Client: How can a small binder cover a greasy surface while also satisfying the charged and polar groups around it? My target is a DUF1569 domain-containing protein from Planctomycetota.

Target sequence: MDRRDLLFRNLDDAVADCKMLSESGYVRNGNWSLGQICLHMRLTIDANMDGYPLWMSVGLPLRPVLRKFLLPRLLRGDSPTGLKTAGIFVPPADANDLTEIEAFAKCVDRFHSHSGRLYPHPGFGRLPKDEFEQFHAAHTSHHLSFLAPRTEDDSSN

Starting minibinder, 84 residues: QEHFSPEEARELFEAAKAAAQAILDALEAWGFDKGSEAFKRLKRLKKELRKVPPDSKEAAEAAMEVLESLLGFWSFGDDDDEVR

Predicted starting complex, target first:
């Protein structure tokens, strides 16, 4: 099964891709539905604005090294797969696509309008807001790469 | 392939050595499954880091695996091997 070769540079393009997948239908090459992916992205972006659980600060001494060696790879779309997600970010299996696409779009609007301080990422610490958007867009690209849009042939019933 | 200078490899090595222990301790403290392949892999990588010169290519490669395991832990994880 092929993953799409994706790297969004901003969150508006990520939301547009979610809407396109909803309109065309999609094939799941991974275990998460479009609704689950949108909810997962909302949970992680909301945490950047609202705060992270304290236990995630366990990596605080590593932040300079992660920023230097890992963050650039992620921003260019070189993300590993098969990693275990922390339980607070695991989306429930019954997440509804249309509901969560709308919620994700509202989350992106809130992120763009956010004028306060963004919380330090557990792994990367403080980043400028535009770099955080690039990171979240790359993160969304990672998860959406597991969904493929249906073609005319796939949807003809 | 990334190119790492000997100084960069040593920086990665020292950070990964400290990180592997801190992460293993935190995973135990928060009740994460010690039998998981991710936990076992991290523990093995910690042992392997002790066996290689700190400014070597092997040290840098092992250190990057430790750091990548952290990434999934904090947000990028998919927890289900979405791609084989």

Consultant: The starting design lays its first and third helices against the target's hydrophobic stretch from W55 to L74, then runs its tail past target H40, H139 and H142. All structures and binding changes here are a computational model's predictions, not observations.

Client: Does F4K+E68K leave the binder's affinity intact?

Consultant: No, predicted affinity drops. Binder F4 originally rests against target F69, and binder E68 forms a salt bridge with target R73. The lysines remove a ring and reverse a charge, and either could hurt, but the new pose is too uncertain to interpret.

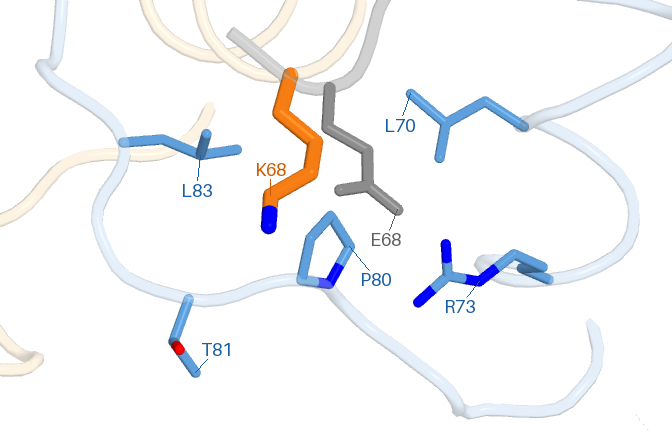
E68K near target L70, R73 and P80, with the old side chain gray, the new one orange and target residues blue. Throughout, dashed lines are the polar contacts of just the one model drawn; the text counts only contacts that most of the models share.

Client: What's the binding verdict on W74F+S75G?

Consultant: Indifferent: no real predicted change. At the end of the third helix, the smaller ring keeps target M56, G59, P122 and G123 but loses L66. The glycine's backbone still hydrogen-bonds to target H40, though not H139. The starting design remains the running best.

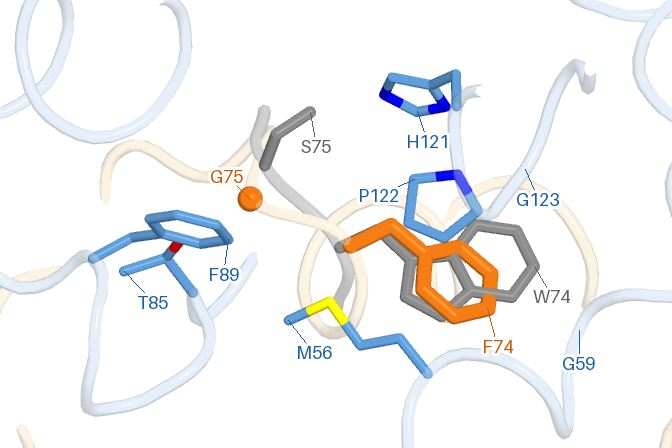
W74F+S75G near target M56, G59, P122 and G123.

Client: Verdict on E11R?

Consultant: Detrimental, by prediction. In the binder's first helix, E11 pairs with target K68 and touches F69. Arginine plausibly turns attraction into repulsion, although no reliable pose emerges to confirm it.

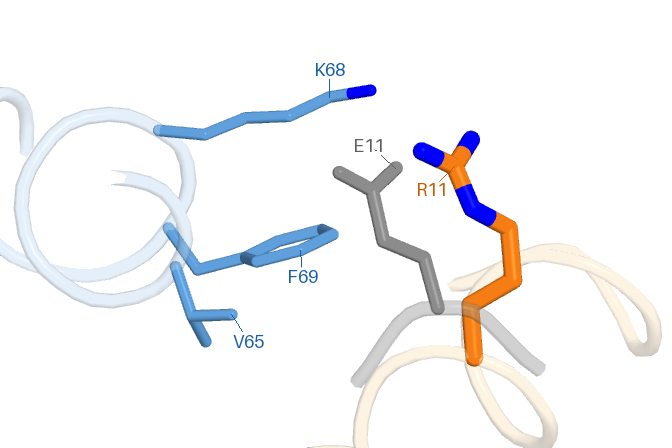
E11R near target V65, K68 and F69.

Client: Would W30V+E82K be worth keeping?

Consultant: Not especially; predicted binding barely changes. Valine, shorter than the first-helix tryptophan it replaces, keeps target W55 but loses V58. Tail position 82 only grazes the target with either charge.

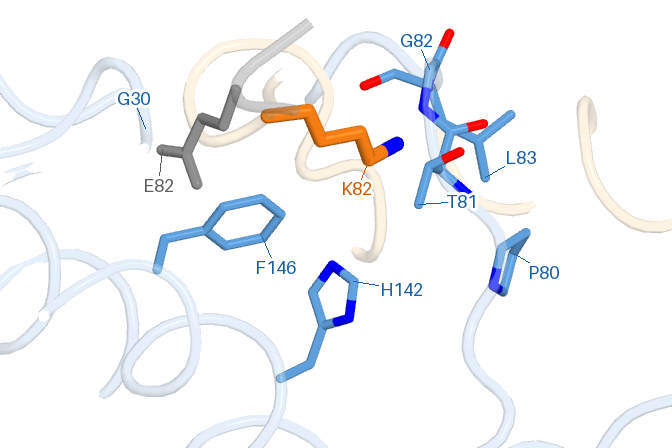
E82K near target G30, T81 and G82.

Client: What is the net effect of F73I+S75G+F76Y?

Consultant: A net gain in predicted binding, making this candidate the running best. Binder I73 retains target W55, and G75 retains backbone hydrogen bonds to target H40 and H139. Binder Y76 sits among target L74, F135, H139 and H142 as phenylalanine does, adding a hydrogen bond to S79. Its hydroxyl may suit this partly polar pocket, but the credit belongs to the set.

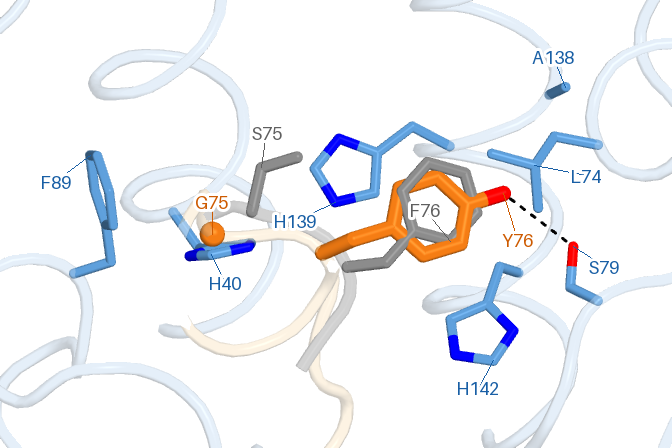
F76Y+S75G near target H40, S79, H139 and H142.

Client: Does E11R+E37R+L67F leave affinity intact?

Consultant: Yes, predicted affinity holds, so the running best stays. Binder R11 faces target K68 and R37 approaches target K84, both like-charge pairings. Meanwhile binder F67, in the third helix, extends leucine's contact with target L66 to L62 and V65. That broader hydrophobic cover may offset the penalty E11R carries alone.

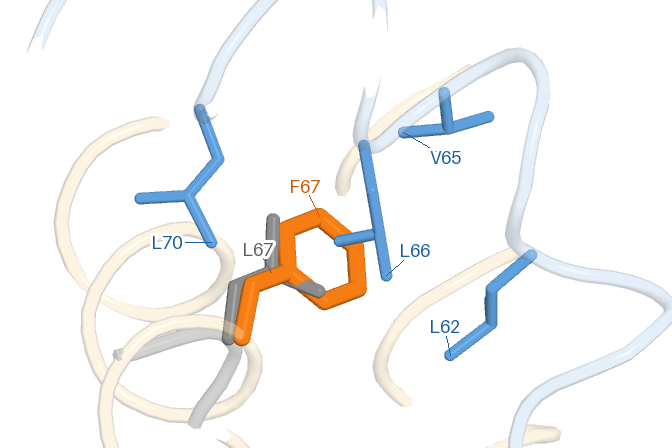
L67F near target L62, V65 and L66.

Client: What's the binding verdict on L27F+R41H?

Consultant: Indifferent, in the model. The original helical residues merely brush target W55 and L83, respectively, and neither replacement makes a lasting contact, so there seems little to lose.

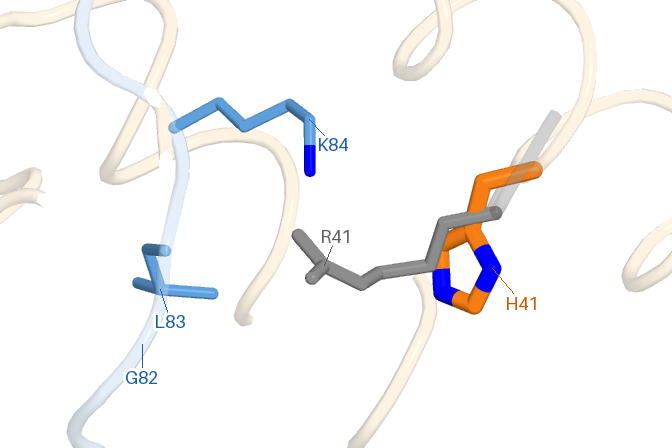
R41H near target G82, L83 and K84.

Client: Verdict on A19G?

Consultant: Beneficial, as computed, and it joins the running best. Removing this first-helix methyl group weakens the contact with target L62, while binder L27 gains contact with target W55. The helix may settle differently, but the contacts don't clearly explain the gain.

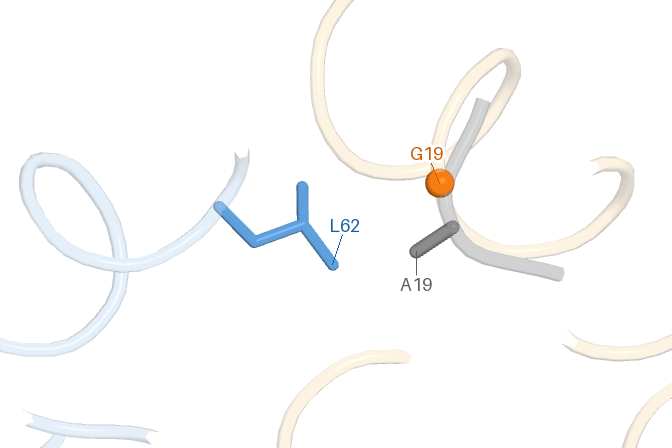
A19G beside target L62.

Client: Would S69T+D80Y be worth keeping?

Consultant: Yes, predicted binding improves, and both are carried forward. Binder position 69 loses a faint contact with target L83, and tail residue Y80 only skims target N29, G30 and N31. The benefit may be indirect: binder L12, I23 and L27 gain hydrophobic contacts with target V65, L62 and V58, respectively, even as Y76 loses its bond to target S79.

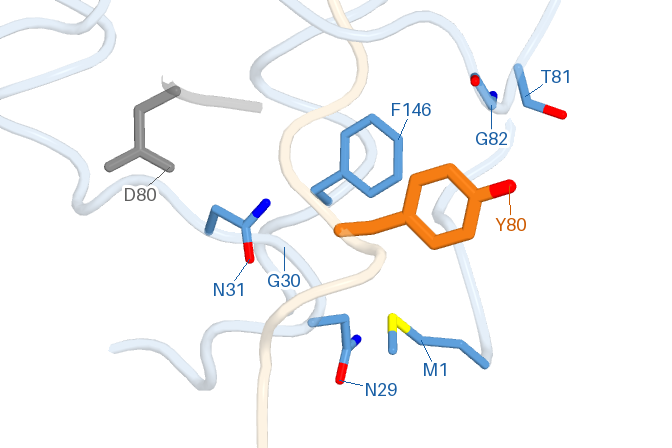
D80Y near target N29, G30 and N31, with the old binder laid onto the new pose.

Client: What is the net effect of E2R+E11Q?

Consultant: A net loss in predicted binding. Binder position 2 gives up its salt bridge with target R76. Binder Q11 hydrogen-bonds to target K68, but without glutamate's charge, and trades target F69 for V65. The lost ion pairs are a likely cause.

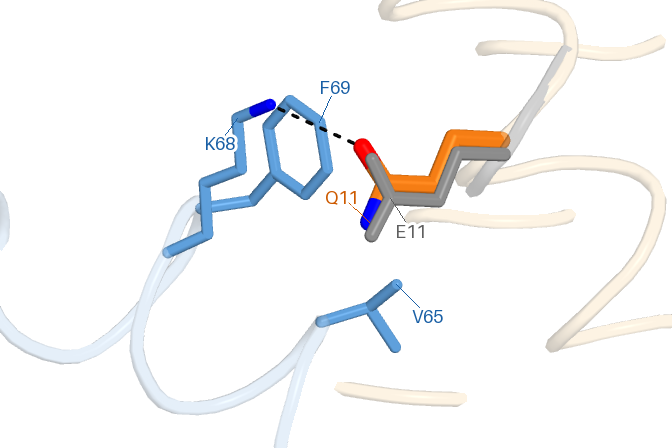
E11Q near target V65, K68 and F69.

Client: Does F4Y+L67Q+L70I leave affinity intact?

Consultant: No, modelled affinity drops. Binder Y4 keeps target F69, and I70 leans more firmly on target L62. Binder Q67, however, loses target L62 and V65, retaining only L66. A polar amide on this greasy patch is my suspect, though it isn't isolated.

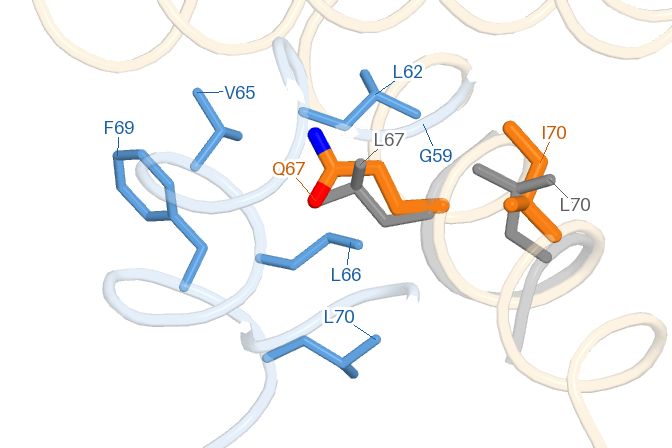
L67Q+L70I near target L62, V65 and L66.

Client: What's the binding verdict on A15E+E37K?

Consultant: Indifferent: no real computed change. Binder position 15 touches target V65 either way. Position 37, in the second helix, stays against target K84 despite now sharing its charge, perhaps because solvent screens the pair.

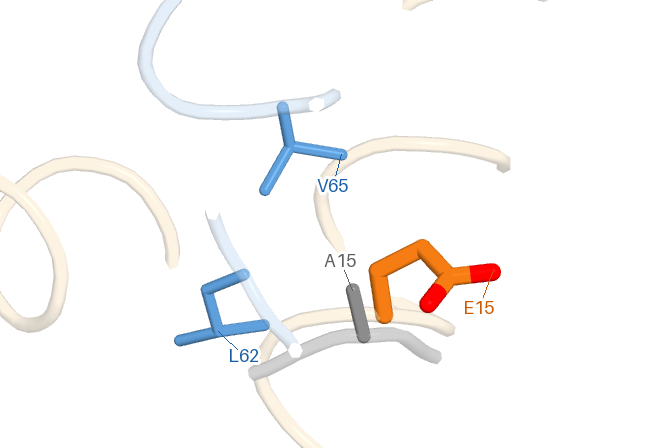
A15E near target L62 and V65.

Client: Verdict on E11M+D81E?

Consultant: Detrimental, the model predicts. Methionine still lies against target K68 and F69 but cannot form the salt bridge. Tail residue E81 gains backbone hydrogen bonds with target T85 and G87, evidently not enough to compensate, and several hydrophobic contacts along the binder's helices disappear.

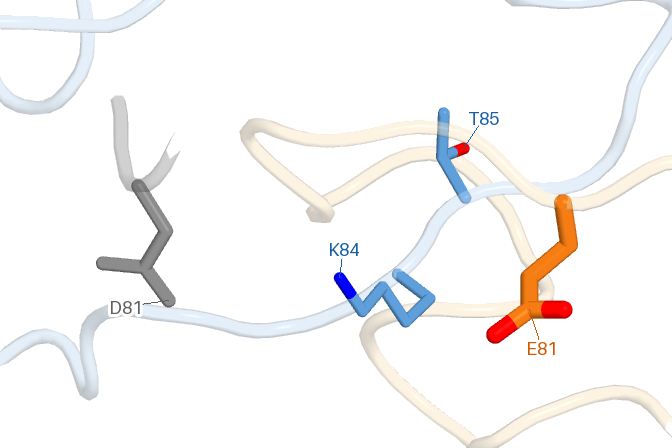
D81E near target K84 and T85, with the old binder laid onto the new pose.

Client: Would F32M+L67I+Y80W be worth keeping?

Consultant: No, predicted binding declines sharply. The binder's loop residue F32 covers target W55 and A86, whereas methionine hardly reaches W55. Binder I67 keeps target L66 and gains L70 but loses L62 and V65, and W80 remains peripheral. Poorer hydrophobic cover at either 32 or 67 could be responsible.

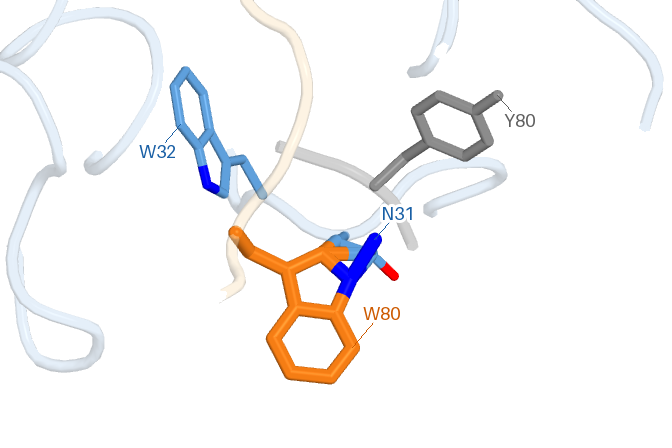
Y80W near target N31 and W32, with the old binder laid onto the new pose.

Client: What is the net effect of E2Y+D79S?

Consultant: No net effect is predicted. Tyrosine forfeits the salt bridge with target R76, and tail position 79 stays loosely near target N31 and W32. That bridge appears dispensable, pointing toward position 11 as the likelier problem in E2R+E11Q.

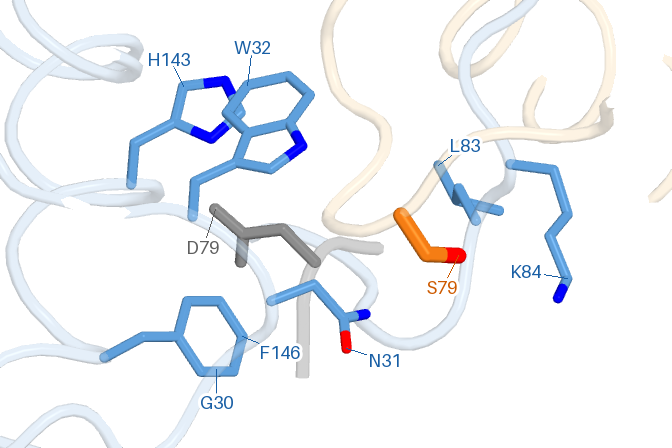
D79S near target N31, W32, L83 and K84.

Client: Does V83L leave affinity intact?

Consultant: Yes, it is expected to stay about the same. This tail residue exchanges a glancing contact with target M1 for equally faint ones with W55 and A86. The running best stands.

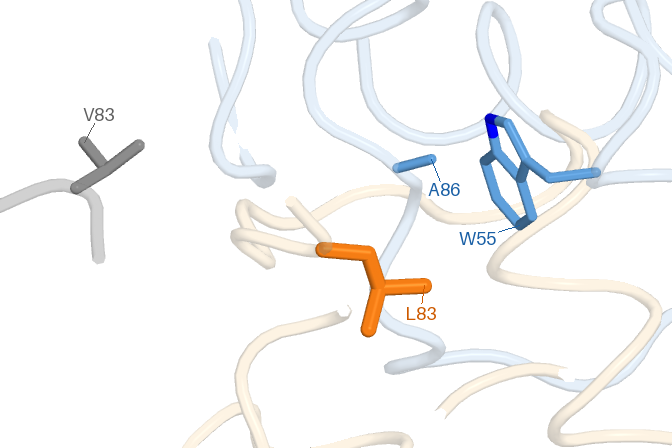
V83L near target W55 and A86, with the old binder laid onto the new pose.

Client: What's the binding verdict on L12F+Y76F+G77D?

Consultant: Unfavorable: much weaker predicted binding, with no trustworthy pose. In the running best, binder L12 meets target V65 and F69, Y76 hydrogen-bonds to the backbone of target H139, and G77's backbone bonds to target T85. Phenylalanine at 76 is tolerated in the starting design, so crowding at 12 or losing glycine's flexibility at 77 seems likelier to blame.

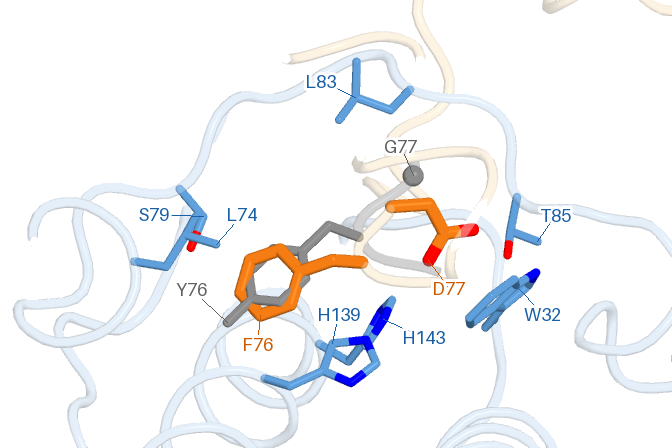
Y76F+G77D near target S79, T85 and H139.

Client: Verdict on F4Y+W74F?

Consultant: Beneficial in the prediction, giving a new running best. Binder Y4 stays against target F69. Binder F74 loses target L66 and a hydrogen bond to the M56 backbone, but reaches V58 while keeping M56, G59, P122 and G123. Binder I23 also gains target V58. Each substitution appears in an earlier candidate with no predicted gain, so the benefit may depend on context.

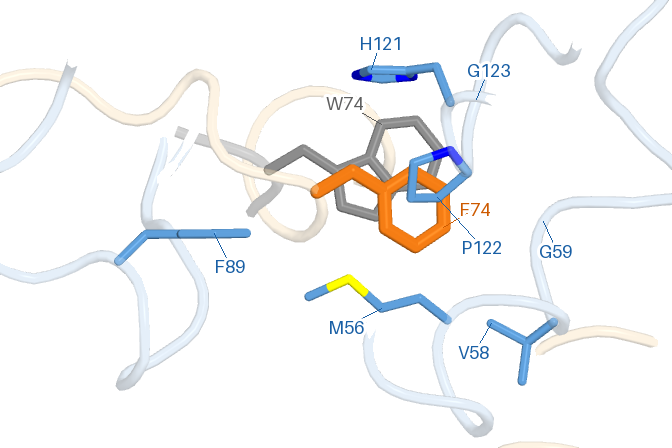
W74F near target M56, V58, G59, P122 and G123.

Client: Which design comes out best overall?

Consultant: That one, carrying F4Y+A19G+S69T+F73I+W74F+S75G+F76Y+D80Y. It is predicted to bind far better than the starting design, with a confidently modelled interface.

Final sequence: QEHYSPEEARELFEAAKAGAQAILDALEAWGFDKGSEAFKRLKRLKKELRKVPPDSKEAAEAAMEVLETLLGIFGYGDDYDEVR

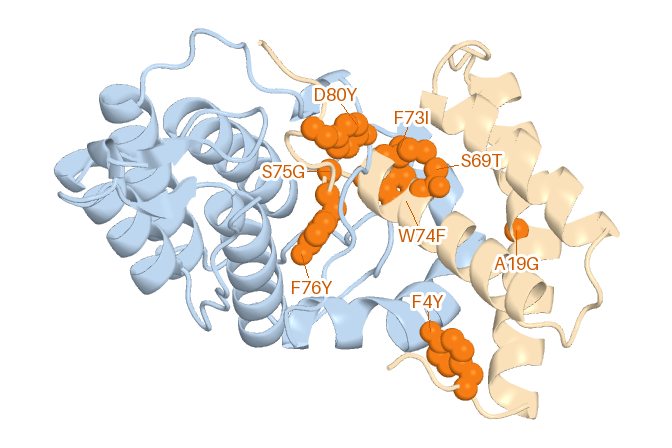
The whole final complex, target pale blue and binder pale orange, with side chains that differ from the start as orange spheres.

Client: So what does this target want from a binder?

Consultant: The predictions favor continuous hydrophobic cover from target W55 to L74, supplied by binder I23, L27, F32, L67, L71 and I73, with rings at 4 and 74. They favor little bulk at binder 19, glycine or serine at 75, and an aromatic residue at 76 beside target F135, H139 and H142. Glutamate is preferred at binder 11, facing target K68, and more tentatively at 68, facing target R73. Binder positions 2, 37, 79, 82 and 83 look more forgiving.

They argue against removing the negative charge at 11. On evidence from combined substitutions only, they also discourage polar or beta-branched residues at 67, losing the ring at 32, and enlarging 12 or 77.